# Mutating a nanobody against a TY-Chap domain

Our target is a TY-Chap N-terminal domain-containing protein from Actinomycetes: MDWEHFITALAEELAKLPAGALVVISEPGEGKQSRYVQFAQSSGELVGYVVYNGFLDERVRATPRGEEAIMDAGWNPPRGPHDNWWQSLGWPATSKQYRDLARAIVIALRDGYGIDDISHWRYQAWNERSGEPIELRGLGLRPR

Our starting binder is a nanobody of 112 residues: EVQLVESGGGLVQAGGSLRLSCVASGIKGRRLNMAWYRQPPGNERDWVATIGPFGTLYADSVKGRFTVSRDNAKNTLYLQMNSLEPEDTATYYCWDVNHGIWGQGTLVTVSS

Computed backbone of the complex, before any changes:
């Protein structure tokens, strides 16, 4: 799966998320070596997150140049209520806004973290209100 | 309509231990990230610890003494506090990072 296909797939799945949806897309491992992105859909906004170095083993951290790429892609550093790199869209958002957020995710992973392939990454998605899993059938990744 | 309720605070002698709990209601699934903060008397809230999907972080002042954990089946966040010191005296709040929701707080007083 190339990055442009992933951007399109992610944007389409984000646009379908119901209120209460939580999403984690991550490397298959556990612990401080797993890099990840997250999404939280509330009634008023969709917040995206990219893992911050503080959660990671030194060997998988973004370099200072990588962190600069993350910031340049529009990610806010951890502050107050947000403990990872974050940005948000008002809900509902336009198709362009979802695609721009998905692109910012890819920039953070590819240019921020130096990740060149996420085809083996897995997702977890669920609704916090019902407890039911959410299937991201168009994402092109397997559930965890 | 998610609500967080802390409990387990109280008066404890220096060197003692307490275990705080934070129960989330209004949800049936697990949370993404959760945190403990504390507010010493007359001071601002300070970050204590965060638990995320794959790890934990601690403020330097509590490393080795405090342990954050959670039970997703019970929607409960825990803070085990050992080797308590008078400067740990504070109201402790649990925080849902992703929704920006605070609990009501539970007071911990550590006497010398």
């Amino acid at each position: 799966m190339d990055w442009e296909h992933f951007i399109t797939a992610l944007a389409e799945e984000l646009a379908k998320l119901p209120a209460g949806a939580l999403v984690v897309i991550s490397e298959p491992g556990e612990g401080k070596q797993s890099r990840y992105v997250q999404f939280a859909q509330s009634s008023g906004e969709l917040v995206g997150y990219v893992v911050y170095n503080g959660f990671l083993d030194e060997r998988v951290r973004a370099t200072p140049r990588g962190e600069e790429a993350i910031m340049d892609a529009g990610w806010n550093p951890p502050r107050g209520p947000h403990d990872n790199w974050w940005q948000s869209l008002g809900w509902p958002a336009t198709s362009k806004q979802y695609r721009d957020l998905a692109r910012a995710i890819v920039i953070a992973l590819r240019d921020g973290y130096g990740i060149d392939d996420i085809s083996h990454w897995r997702y977890q998605a669920w609704n916090e209100r019902s407890g039911e899993p959410i299937e991201l059938r168009g994402l092109g990744l397997r559930p965890r | 309509e998610v609500q967080l309720v802390e409990s387990g605070g109280g008066l404890v002698q220096a060197g003692g231990s307490l275990r705080l709990s934070c129960v989330a209601s209004g949800i049936k699934g697990r949370r993404l990230n959760m945190a403990w903060y504390r507010q010493p008397p007359g001071n601002e809230r300070d970050w204590v610890a965060t638990i995320g999907p794959f790890g934990t972080l601690y403020a330097d002042s509590v490393k080795g003494r405090f342990t954050v954990s959670r039970d997703n089946a019970k929607n409960t966040l825990y803070l085990q506090m050992n080797s308590l010191e008078p400067e740990d005296t504070a109201t402790y709040y649990c925080w849902d990072v992703n929704h920006g929701i605070w609990g009501q707080g539970t007071l911990v007083t550590v006497s010398s």

The site spans the target's strands, including Leu22, Tyr36, Gln38 and Trp126, along with helical Phe55 and nearby loops. The binder's CDR1 follows the target from Trp126 to Ser130, CDR2 covers Tyr36 and Phe55, and CDR3 reaches Pro81, Asp83 and Glu128. Numbering is sequential along each chain, with no antibody scheme.

Every structure and change in binding here is computed, not measured. We compare each candidate with the parent sequence, the best design so far.

## G29E, L32F, F54D and N98G

We begin with G29E, L32F, F54D and N98G together, and the candidate underperforms badly in silico. In the parent sequence, Gly29 makes a backbone hydrogen bond with target Glu128, Leu32 rests on target Leu22, Gln38 and Trp126, and Phe54 nestles against target Tyr36 and its neighbours. Asn98 only grazes the target.

The candidate cannot be placed reliably. Trading a packed ring for a charge is a plausible cost, but we cannot single out one mutation. None is kept.

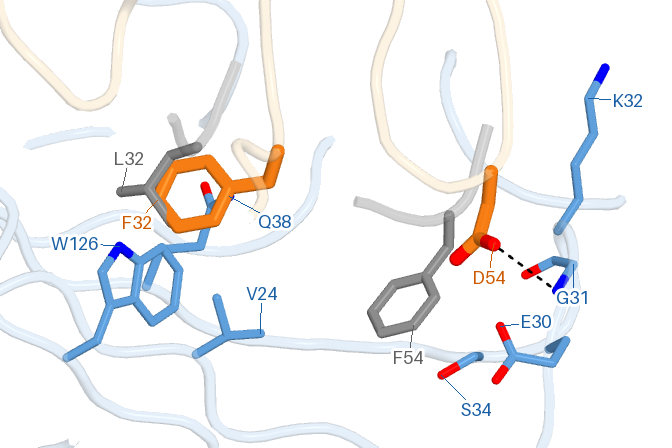
F54D and L32F near target Val24, Ser34, Gln38 and Trp126, with old side chains in gray, new ones in orange and target residues in blue. In every panel, a dashed line is a polar contact in that particular model; the discussion ignores those that don't recur across predictions.

## V97A

V97A, in CDR3, is predicted to be tolerated, without a gain. Valine lies against target Asp83, whereas the shorter alanine only brushes target Tyr49 and Pro81. Binder Leu32 and Asn33 also lose some packing, so these contacts seem to matter little here. Valine stays.

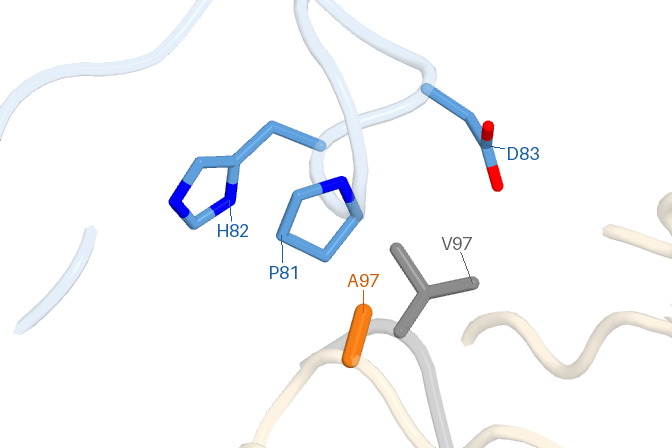
V97A beside target Pro81, His82 and Asp83.

## R31K

The predicted effect of R31K, in CDR1, is neutral. Lysine preserves arginine's salt bridge with target Glu128, suggesting that either positive side chain serves. Binder Arg30 loses its hydrogen bond to target Gln124 at no evident cost. The parent sequence stands.

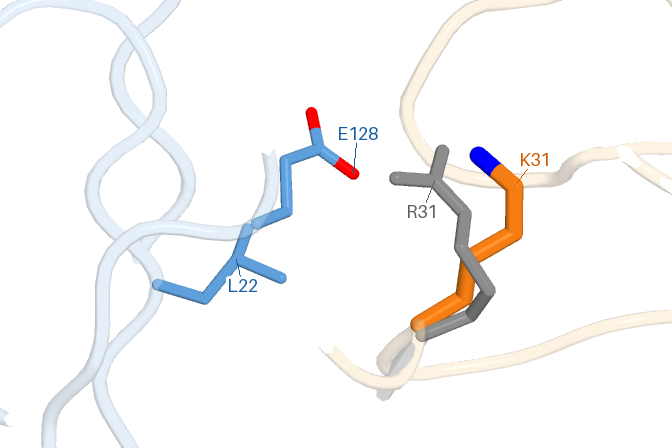
R31K with target Leu22 and Glu128.

## G100R

With G100R, in CDR3, the candidate outperforms the parent sequence in silico by a wide margin. Glycine has no stable contact, and the new arginine sits near target Arg79, a like charge. Binder Trp47 takes over from Trp95 against target Pro81, while binder Asn33 lets go of target Asp83. These contacts do not readily explain so large a gain. We carry G100R forward.

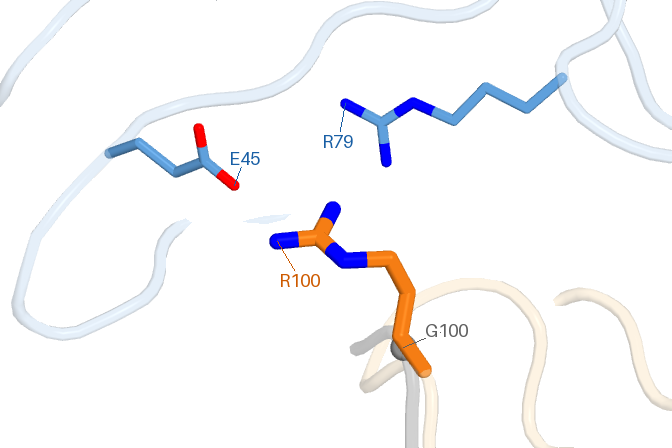
G100R with target Glu45 and Arg79.

## P53L

P53L, in CDR2, is predicted to be damaging. Proline sits against target Tyr36 and Gln38, and leucine exchanges these for target Val24. The compact, rigid ring probably fits this strand surface better, and we keep it.

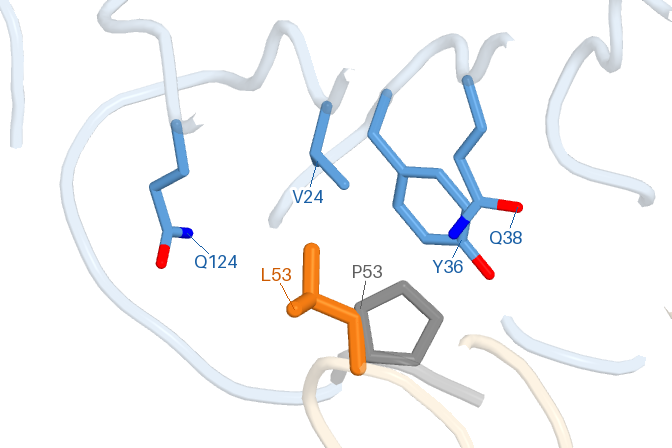
P53L among target Val24, Tyr36, Gln38 and Gln124.

## N33I

Next is N33I, in CDR1, which underperforms in silico. Asparagine at this stage only skims target Gln38, Phe55, Asp83 and Asn84, and isoleucine skims the same group except Phe55. The contacts say little, though a hydrophobic side chain may be poorly suited to such polar neighbours. Asparagine remains.

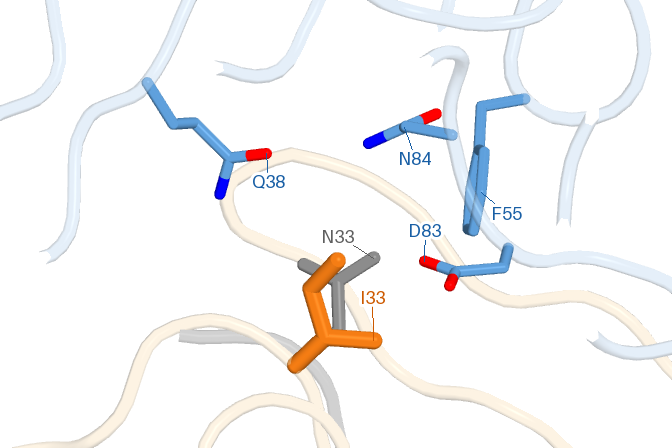
N33I near target Gln38, Phe55, Asp83 and Asn84.

## R30P

For R30P, also in CDR1, the predicted effect is positive. Proline gives up arginine's hydrogen bond to target Gln124 but retains both the packing and the backbone hydrogen bond with target Trp126. Binder Asn33 gains a hydrogen bond to the backbone of target His82, while binder Lys28 and Gly29 lose contacts with target Arg129 and Glu128, respectively.

Proline restricts the backbone, so it may steady the loop against Trp126. R30P joins the parent sequence.

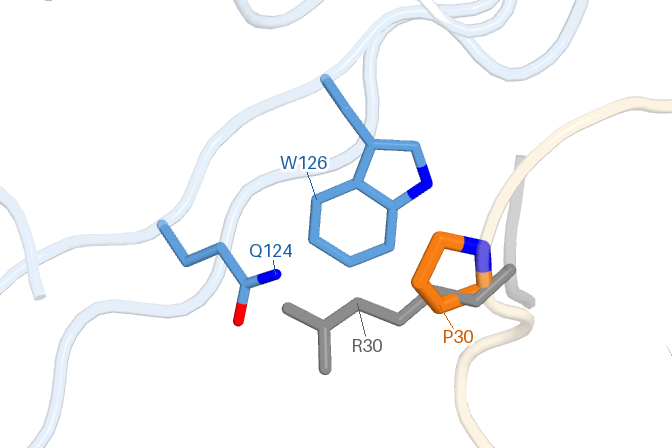
R30P beside target Gln124 and Trp126.

## N98E

N98E, in CDR3, has a negative predicted effect. Asparagine leans on target Tyr49, and glutamate moves to target Ala40. Binder Asn33 switches its hydrogen bond from target His82 to Gln38. Although binder Trp47 gains packing on His82, Trp95 and Val97 lose contacts with that target loop, which may explain the cost. We keep the parent sequence.

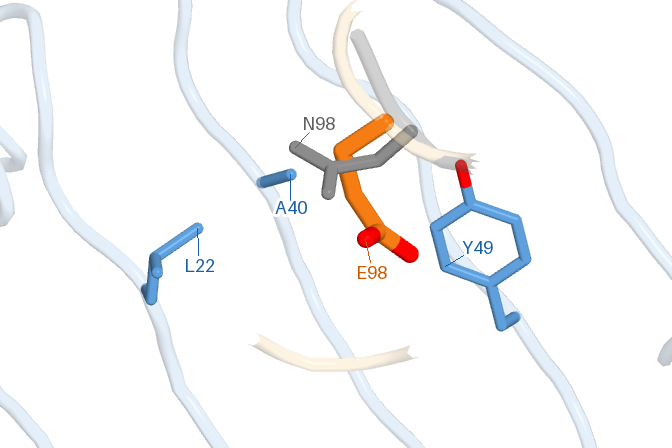
N98E with target Leu22, Ala40 and Tyr49.

## H99L

One position along, H99L comes out level in silico. Histidine hydrogen-bonds to target Glu128, which leucine hardly reaches. Meanwhile, binder Lys28 and Gly29 gain backbone hydrogen bonds with target Arg129 and Glu128, and binder Asn33 bonds to target Gln38, perhaps compensating. The parent sequence is unchanged.

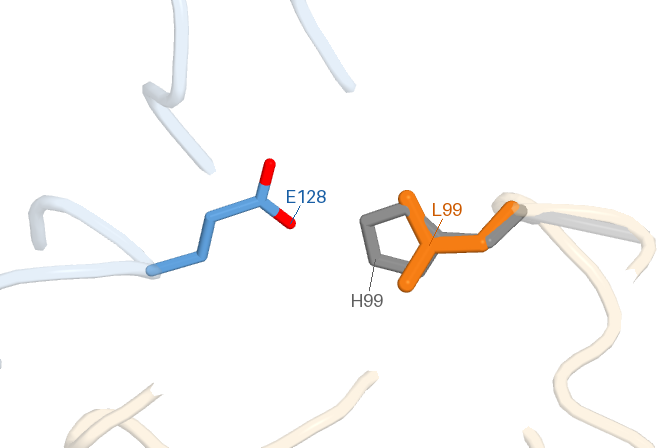
H99L next to target Glu128.

## G52A

The candidate carrying G52A, in CDR2, underperforms in silico. Glycine makes no lasting contact. The added methyl group grazes target Tyr36, and neighbouring binder Pro53 loses its packing on that ring, so the loop may be nudged out of place. We set this candidate aside.

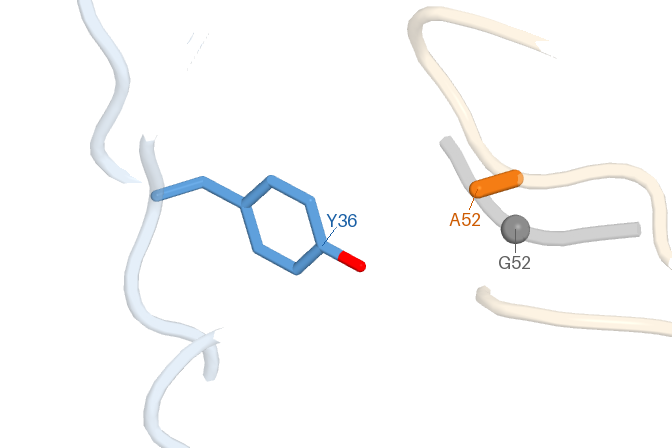
G52A next to target Tyr36.

## V97T

V97T is predicted to be damaging. Valine now rests on target His82 and Asp83, while threonine, similar in size but polar, only brushes target Tyr49 and Asp83. Binder Asn33 and Trp95 lose their hold on His82 as well.

Alanine is tolerated in an earlier parent sequence, so the cost may reflect the hydroxyl group or the changed surroundings more than a strict need for valine. Valine is retained.

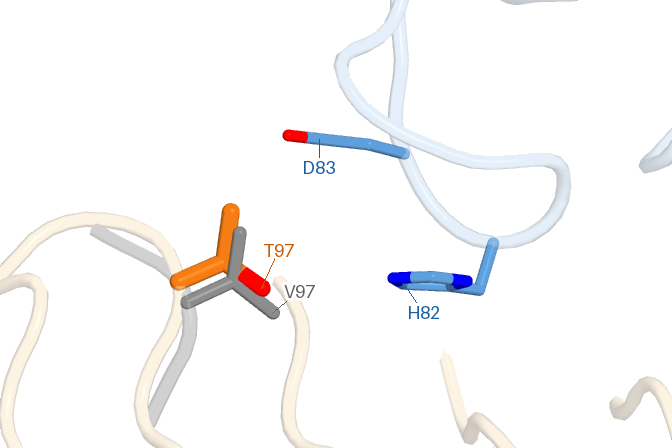
V97T beside target His82 and Asp83.

## N33L

With N33L, the predicted effect is negative. Leucine cannot reproduce asparagine's hydrogen bond to the backbone of target His82, and it makes only glancing contacts. Despite some new packing elsewhere, binder Trp95 and Val97 also come away from His82. Taken with isoleucine, this suggests a preference for a polar side chain, and Asn33 stays.

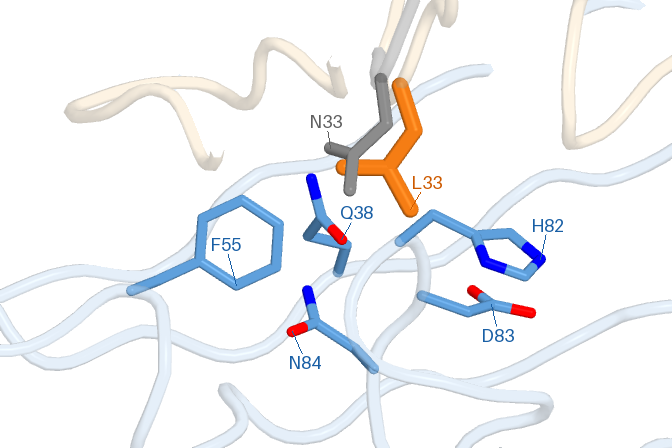
N33L among target Gln38, Phe55, His82, Asp83 and Asn84.

## G26S, G52A, N98E and H99L

Now G26S, G52A, N98E and H99L arrive together, and the combination is predicted to be advantageous. Position 26, in CDR1, has no stable contact before or after. Ala52 meets target Phe55, where glycine offers no packing. Glu98 keeps asparagine's contact with target Tyr49, adds a hydrogen bond to it and reaches target Ala40. Leu99 gives up the hydrogen bond to target Glu128.

The CDR1 backbone pairing also shifts: binder Lys28 moves from target Glu128 to Arg129, and binder Gly29 takes up Glu128. Binder Asn33 trades target His82 for Gln38.

Notice that, singly and in the same parent sequence, G52A and N98E underperform in silico and H99L is neutral. G26S is never tested alone. The mutations appear to depend on their context, so none can take the credit. All four go forward.

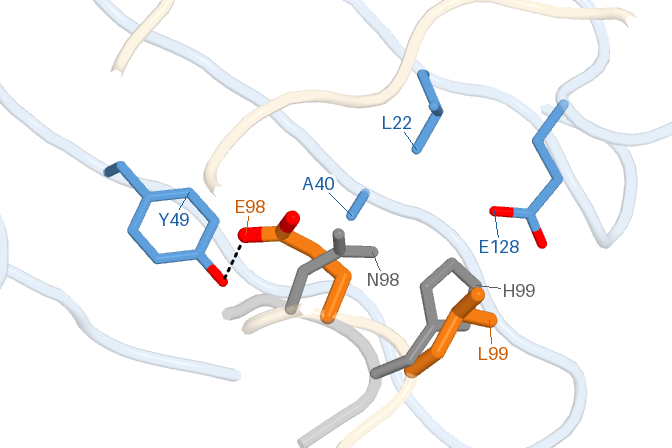
N98E and H99L with target Leu22, Ala40, Tyr49 and Glu128.

## G29N

G29N, in CDR1, has a strongly negative predicted effect. Glycine pairs with the backbone of target Glu128, whereas asparagine finds no steady partner. The bond from binder Lys28 to target Arg129 goes too, as does the packing of binder Pro53 on target Val24 and Tyr36. Glycine may allow a backbone shape that larger residues adopt poorly. It stays.

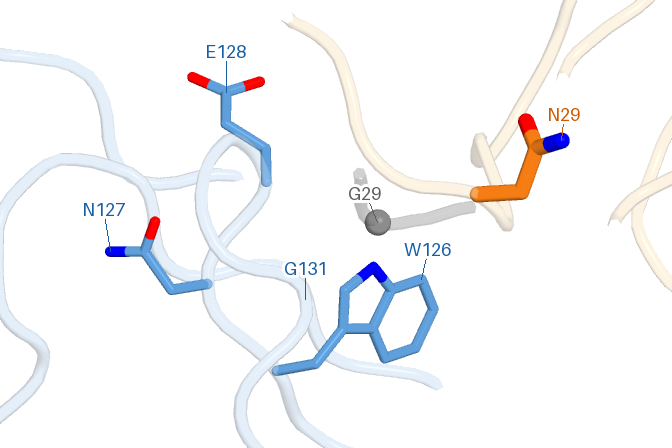
G29N near target Trp126, Asn127, Glu128 and Gly131.

## A52I

A52I is predicted to be severely damaging. Alanine fits against target Phe55, but with isoleucine the model finds no dependable binding arrangement. Since even alanine carries a cost in one setting, we can infer that there is little room for a branched side chain. We keep Ala52.

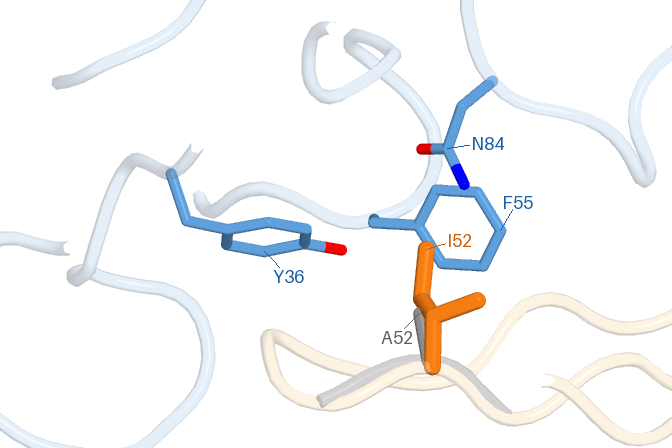
A52I, laid onto the pose of the parent sequence, with target Tyr36, Phe55 and Asn84.

## K28Y, P30Y, L32Y and T56W

The candidate combining K28Y, P30Y, L32Y and T56W underperforms heavily in silico. In the parent sequence, Lys28 pairs with the backbone of target Arg129, Pro30 and Leu32 lie against target Trp126, and Thr56 in CDR2 is at the fringe of the interface. The candidate has no trustworthy placement. Four large aromatics may crowd the site, but their effects cannot be separated, and none is adopted.

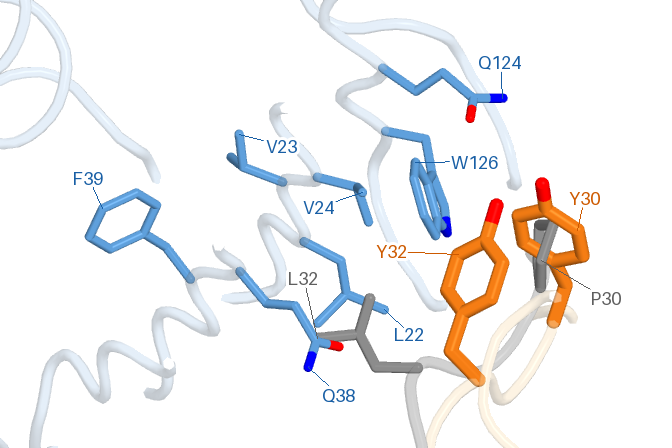
L32Y and P30Y, laid onto the pose of the parent sequence, with target Leu22, Val24, Gln38, Gln124 and Trp126.

## What this target wants

The best design carries G26S, R30P, G52A, N98E, H99L and G100R: EVQLVESGGGLVQAGGSLRLSCVASSIKGPRLNMAWYRQPPGNERDWVATIAPFGTLYADSVKGRFTVSRDNAKNTLYLQMNSLEPEDTATYYCWDVELRIWGQGTLVTVSS

It far outperforms the starting nanobody in silico, and its interface is modelled with confidence.

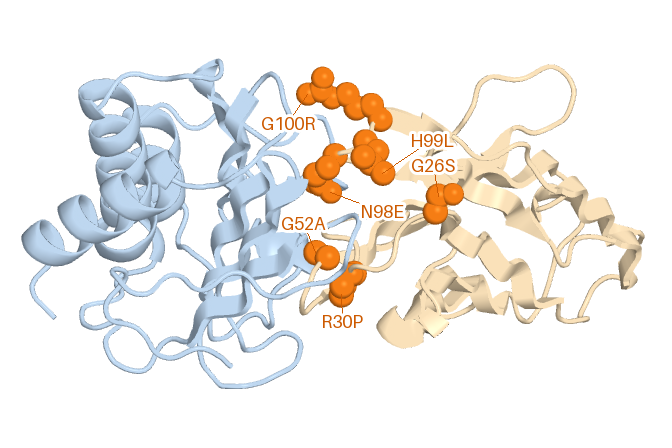
The final complex, with the target in pale blue, the binder in pale orange and the mutated side chains as orange spheres.

The predictions favor a CDR1 whose backbone pairs with target Trp126, Glu128 and Arg129. On the binder, that means glycine at 29, proline at 30, a positive charge at 31 facing Glu128, and polar asparagine at 33 for target Gln38. Binder Leu32 supplies hydrophobic packing on target Leu22 and Trp126.

In CDR2, they favor a small residue at 52 and proline at 53. Binder Phe54 covers target Tyr36, while binder Trp47, Thr50 and Leu57 share the surface formed by target Phe55, Pro81 and His82.

In CDR3, they favor arginine at 100. In the final model it forms a salt bridge with target Glu45, a possible reason for its benefit. Binder Glu98, bonded to target Tyr49, is favored only alongside its accompanying mutations.

The predictions argue against replacing Gly29, against hydrophobic residues at 33, bulk at 52, leucine at 53 or threonine at 97, and against loading the loops with several large aromatics at once.